# Mutational analysis of a minibinder against a Coemansia rhodanese domain

The target is a rhodanese domain-containing protein from Coemansia.

Target sequence: MLAENSLSLDQIREIEKTGTFNKLKVTLLDVRTSEEVKGGRIEKAVNVPVGELEQDLALAPDLFKKKYGFNLPTHDSKTEALLVYCKSGMRTRRAIDILSKREYKNNLYAYFGGWDEYSNPNTN

Starting binder sequence: GLSPSLIEDIESALLYIGDNPNMESVVYLKNFIAYVKKNPPKDPEDTKRVIDFLEEVLKKLEDYVNQ

Backbone model:
Amino acid sequence: MLAENSLSLDQIREIEKTGTFNKLKVTLLDVRTSEEVKGGRIEKAVNVPVGELEQDLALAPDLFKKKYGFNLPTHDSKTEALLVYCKSGMRTRRAIDILSKREYKNNLYAYFGGWDEYSNPNTN
Amino acid sequence: GLSPSLIEDIESALLYIGDNPNMESVVYLKNFIAYVKKNPPKDPEDTKRVIDFLEEVLKKLEDYVNQ
């Protein structure tokens, strides 16, 4: 479980700028609903709502890409990382659990501050 | 009415707790309850219903974990 190892806002800003973390190419995964993402998301984040994530991770890569327009890094990638966030961190914990059951471990990261912190950094 | 994001948060919390009935989920649920208290629904009756429900879930989870 990576719950206590949340990345900071400063780290998220650096990832936005460089596309990398610990020399890995980062895919930012927003697990909010598609309606919420219409109101804004972290730059270049891809969206898979947490309510669809568990079932859709079972799709063959071609079908996943047809549905979403992208593929996620594989759980065993040595060059790519998956970084998950939501609004407040609550759905992120569920998403991390789902991904861990799909063997994601060493290339899986979380930003528990989420869209709330990212979009309103002065209100904490 | 409850916001769509709060409904999604509640659903995700219940699913996570159901899959992980352990002390980590007790801490998680306590943090979620605190979050709802700081960011309550606009309707005080909705606020009371949500908090009462989550507190009941917390009590049942705590009883289970402490068995």

Every structure and every effect on binding described here is computed rather than measured.

(1) With G18R, the complex is predicted to be more tightly bound than with the starting design. Glycine in the binder's first helix has no lasting target contact, whereas arginine lies near target R94. Neighbouring positive charges should repel, so the contacts do not explain the gain. The variant becomes the reference, the design on which the next round builds.

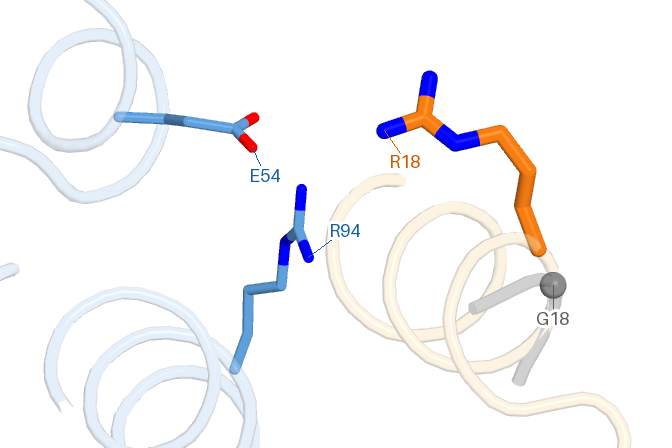
G18R beside target E54 and R94, with the old side chain in gray, the new one in orange and target residues in blue. Only one of the repeated predictions is pictured each time, with dashes for its possible hydrogen bonds; the text counts only contacts that most of the models share.

(2) As a variant of the reference, L15V is predicted to be a weaker binder. Valine still rests against target R94, and binder S12 gains a hydrogen bond to it, but binder Y16 loses its packing there, D19 its salt bridge and R18 its proximity. Branching next to the backbone may disturb the arrangement around this arginine. Leucine is retained.

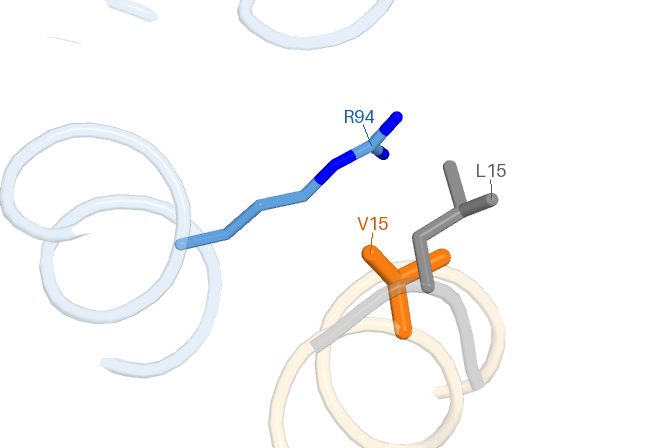
L15V beside target R94.

(3) Predicted binding with L15D+N20R+F32Y worsens sharply, and the variant is discarded. In the reference, binder L15 lies against target R94, loop residue N20 hydrogen-bonds to target D97, and F32 in the second helix meets target M90. The variant cannot be placed reliably on the target, and no single mutation can be blamed.

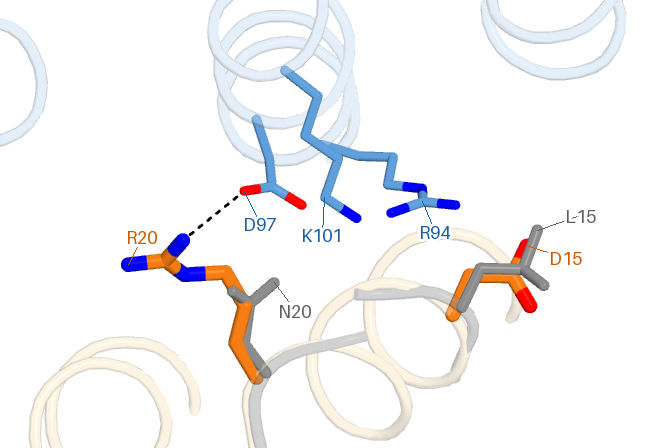
N20R and L15D with target R94, D97 and K101.

(4) The binder bearing D19G is expected to stick less well than the reference and is set aside. Glycine removes a negative charge near target E54 and D97, but also the salt bridge to target R94, with which binder Y16 and R18 lose contact too. The bridge probably outweighs the repulsion, and glycine may additionally loosen the helix.

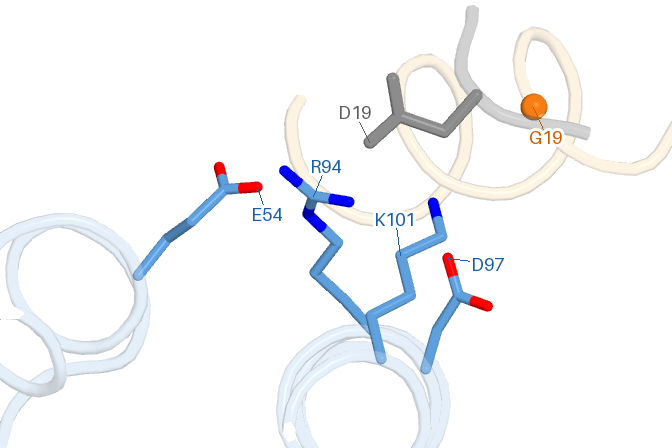
D19G with target E54, R94, D97 and K101.

(5) The E8I+S12T+L15I variant's modelled grip is far looser than before, so the reference stands. These first-helix positions keep their contacts with target R91 and R94, but position 8 leaves target T33 and binder Y16 leaves target R94. All the new residues are β-branched, which may strain the helix, although their effects cannot be separated.

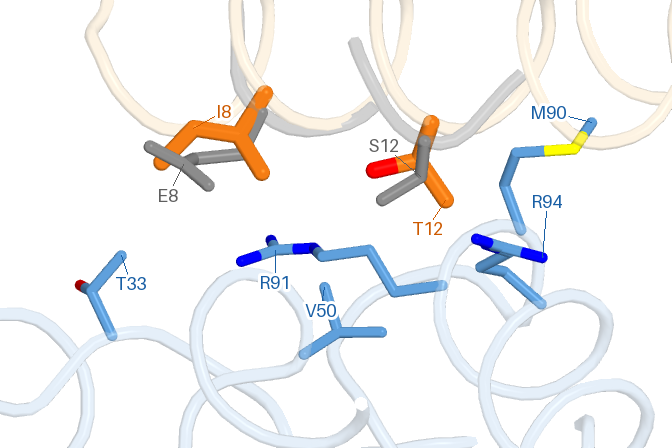
S12T and E8I with target T33, V50, M90, R91 and R94.

(6) With D9Y+E24S+F32Y, the computed complex seems much more loosely bound, and the mutations are dropped. In the reference, binder D9 forms a salt bridge with target R91, D9 and F32 contact target M90, and E24 grazes target M1. The variant has no dependable binding geometry. Loss of the salt bridge is a plausible cause, but this round does not isolate it.

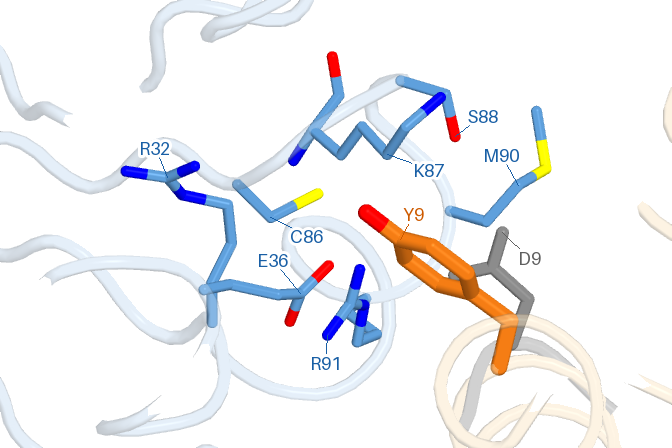
D9Y, superimposed on the reference pose, with target residues including S88, M90 and R91.

(7) S12D yields a much weaker predicted binder and is rejected. The small serine fits against target R91 and R94, where an acid might seem welcome, yet the variant's position on the target becomes uncertain. The space may be too tight to accommodate and solvate a carboxylate.

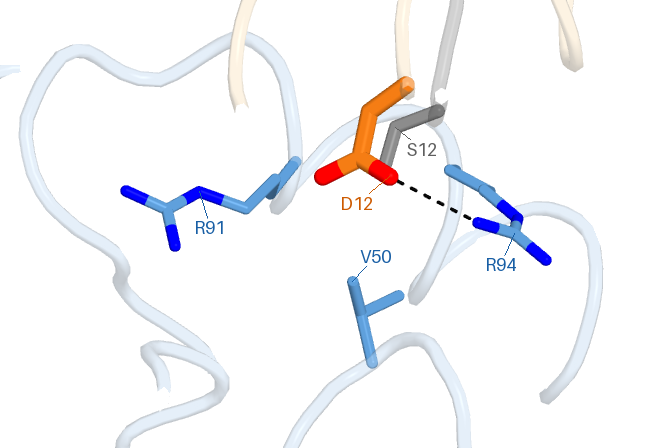
S12D with target V50, R91 and R94.

(8) Computed binding with L15R+R18H+E24A worsens greatly, leaving the reference unchanged. Binder R15 lies against target R94 as leucine does, while H18 gives up the approach to that arginine and A24 the faint contact with target M1. Pressing a positive side chain directly onto target R94 may be costly, as may losing the arginine favored in round 1.

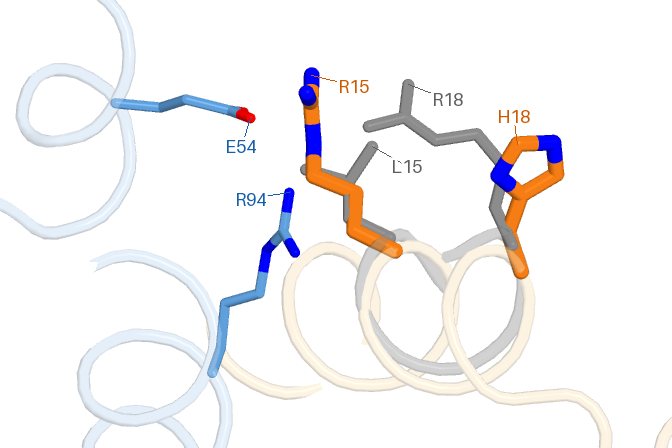
L15R and R18H with target E54 and R94.

(9) The binder bearing E8A+S25A+F32Y is predicted to stick better than the reference and replaces it. Binder A8 keeps target R91 but releases T33, position 25 still lacks a stable contact, and Y32 covers target M90 as phenylalanine does. Binder A13 now also meets M90, and binder E24 approaches the like-charged target E4. Better enclosure of the hydrophobic methionine may explain the gain, which belongs to the set as a whole. F32Y is evidently tolerable, despite rounds 3 and 6.

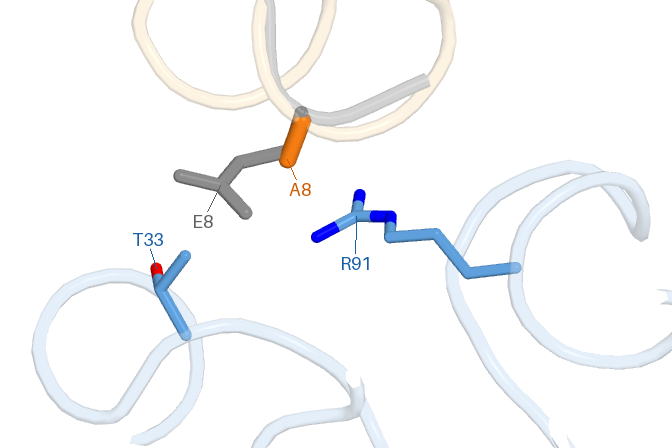
E8A with target T33 and R91.

(10) The L15D variant's predicted grip is about as tight as before, and the reference keeps leucine. Aspartate likewise leans on target R94, without forming a salt bridge. Both side chains branch further from the backbone than valine, so shape may matter more here than hydrophobicity.

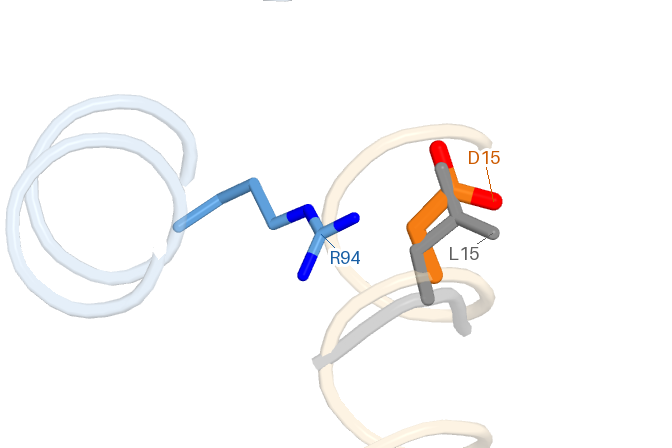
L15D beside target R94.

(11) With A8R+L15E+Y28K, the modelled complex seems far more loosely bound, and the set is abandoned. In the reference, binder A8 touches target R91, L15 touches target R94, and Y28 both lies against and hydrogen-bonds to target R93. No trustworthy arrangement emerges for the variant, possibly because the new positive charges at positions 8 and 28 are repelled by these arginines.

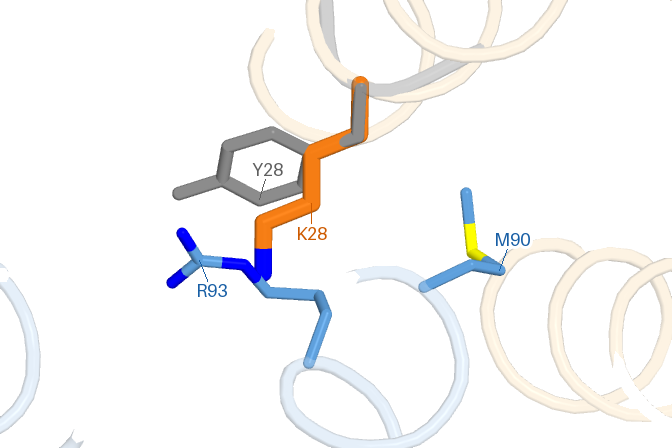
Y28K, superimposed on the reference pose, with target M90 and R93.

(12) As a variant of the reference, Y35W is computed to be a far weaker binder and is not kept. This second-helix tyrosine hydrogen-bonds to target K87 and D116 while resting on S88. Tryptophan preserves only the S88 contact, suggesting that the site needs the tyrosine hydroxyl and that a larger ring is no substitute.

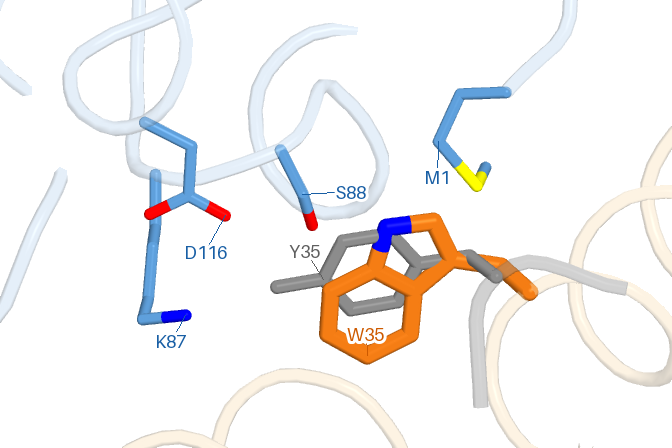
Y35W with target M1, K87, S88 and D116.

(13) Predicted binding with N20Y worsens markedly, so asparagine stays. Tyrosine maintains the hydrogen bond to target D97 and adds packing against it, so the contacts do not account for the loss. The binder's loop may depend on a backbone conformation that asparagine adopts more readily.

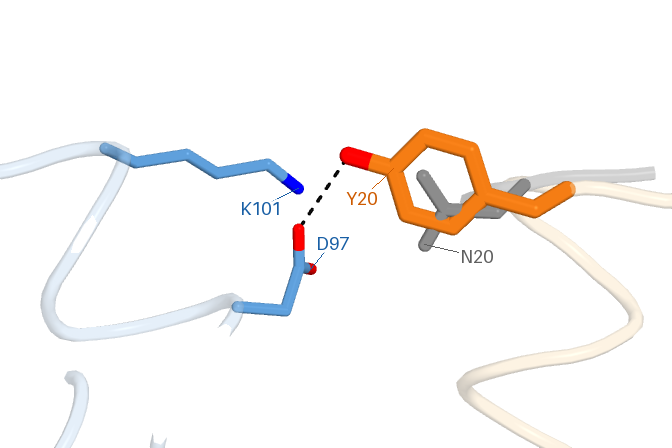
N20Y with target D97 and K101.

(14) The binder bearing N20F+E24K+Y32I is expected to stick far less well than the reference and is discarded. Its placement is too uncertain to assign contacts. Lysine should relieve the repulsion between binder E24 and target E4, but phenylalanine's side chain cannot hydrogen-bond to target D97, and isoleucine removes the ring over target M90. Either loss could contribute.

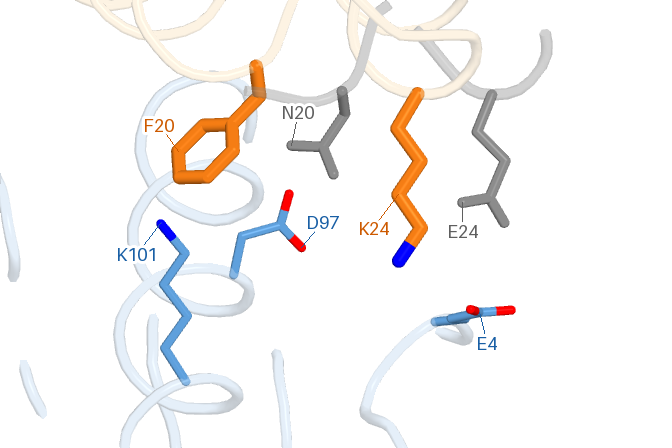
E24K and N20F with target E4, D97 and K101.

(15) The N31Q variant's computed grip is tighter than before, making it the new reference. Asparagine in the second helix has no persistent target contact, whereas glutamine hydrogen-bonds to target R93. The extra methylene probably brings the amide within reach. Binder E24 also ceases to lie near target E4, which may help.

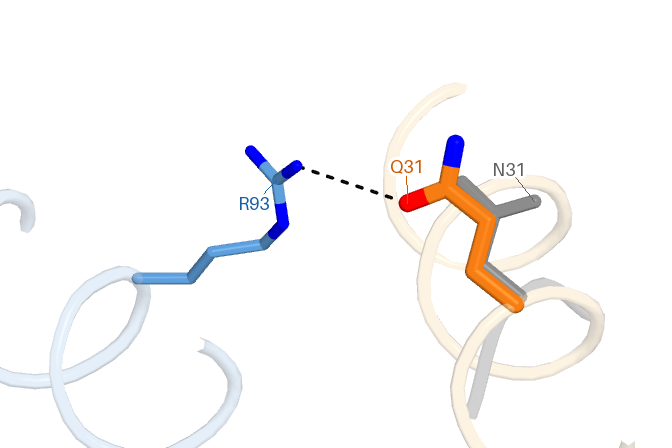
N31Q beside target R93.

(16) With A13S+R18Y+Y28F, the complex is predicted to be much more loosely bound, and the reference stands. Binder S13 only brushes target M90, against which alanine sits closely, although binder D9 gains contact there. Binder Y18 loses the approach to target R94. Binder F28 lies against target M90 and R93, but forfeits the contact with target L2 and the hydrogen bond to R93. Any of these changes could share in the decline.

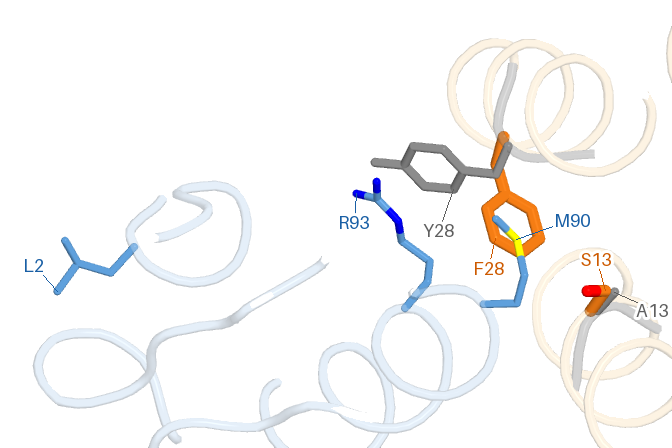
Y28F and A13S with target L2, M90 and R93.

(17) D9A gives a much weaker predicted binder and is rejected. Binder D9 hydrogen-bonds to target S88 and forms a salt bridge with target R91. Alanine's side chain can do neither, and the variant finds no well-defined position, suggesting that this carboxylate anchors the first helix.

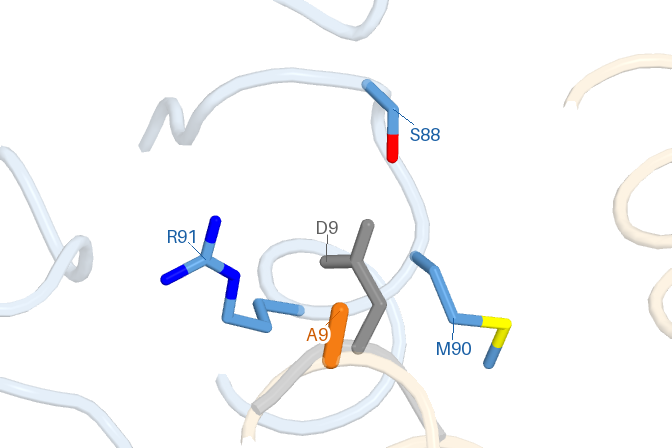
D9A, superimposed on the reference pose, with target S88, M90 and R91.

(18) Modelled binding with N20D+Y28E+Y35A worsens severely, and the variant, which cannot be positioned with confidence, is dropped. N20D puts an acid where the binder hydrogen-bonds to the acidic target D97, Y28E removes the ring against target L2 and R93, and Y35A deletes the group that bonds to target K87 and D116. Each is plausibly harmful, but their shares are unresolved.

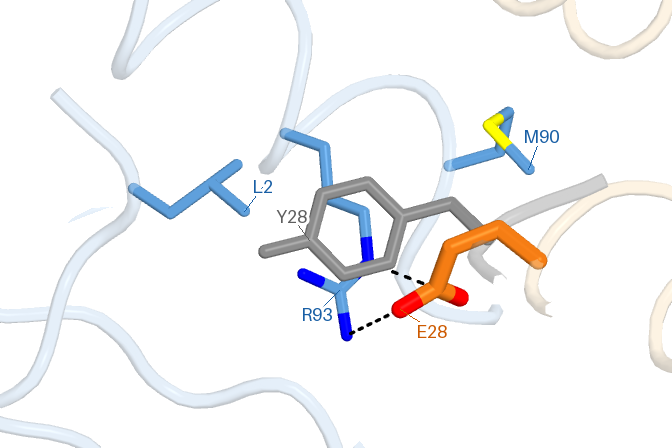
Y28E with target L2, M90 and R93.

The best design overall is the reference from round 15. It carries E8A+G18R+S25A+N31Q+F32Y and is predicted to bind far better than the starting design, through a confidently modelled interface.

Final binder sequence: GLSPSLIADIESALLYIRDNPNMEAVVYLKQYIAYVKKNPPKDPEDTKRVIDFLEEVLKKLEDYVNQ

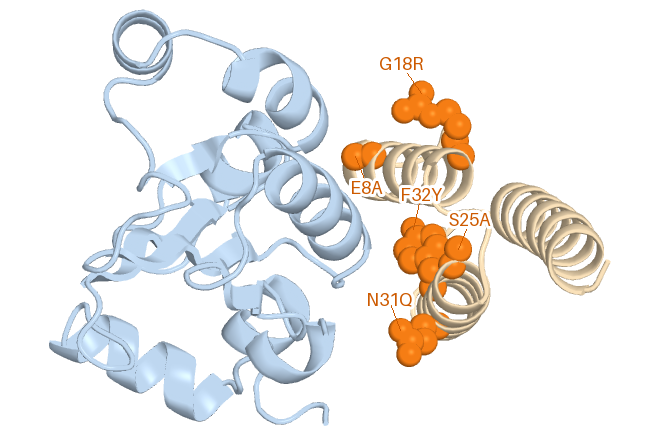
The final complex, with the target in pale blue, the binder in pale orange and side chains that differ from the start as orange spheres.

The predictions favor a binder whose first two helices surround target M90 and engage the neighbouring R91, R93 and R94. On the first helix, they favor aspartate at position 9 for target S88 and R91, and at position 19 for target R94 and K101. Small residues suit the close approach to the target: serine at 12 and, on evidence from combined mutations only, alanine at 8 and 13. Position 15 accepts leucine or aspartate, and arginine at 18 is preferred to glycine for unexplained reasons. Binder S5, against target E36 and K87, and binder Y16, against target R93 and D97, remain untested.

In the loop, the predictions favor asparagine at 20, bonded to target D97. On the second helix, they favor glutamine at 31 to reach target R93 and tyrosine at 35 to bond with target K87 and D116. Tyrosine at 28, against target L2 and R93, and an aromatic ring at 32, over target M90, also appear suitable, though neither is tested alone.

The predictions argue against removing either bridging aspartate, or placing aspartate at 12, valine at 15, tyrosine at 20 or tryptophan at 35. Less certainly, they disfavor positive charges at 8, 15 and 28. Although this target surface is rich in arginine, adding an acid alone brings no predicted gain at either position tried, so side-chain size and hydrogen-bond geometry appear to matter as much as charge.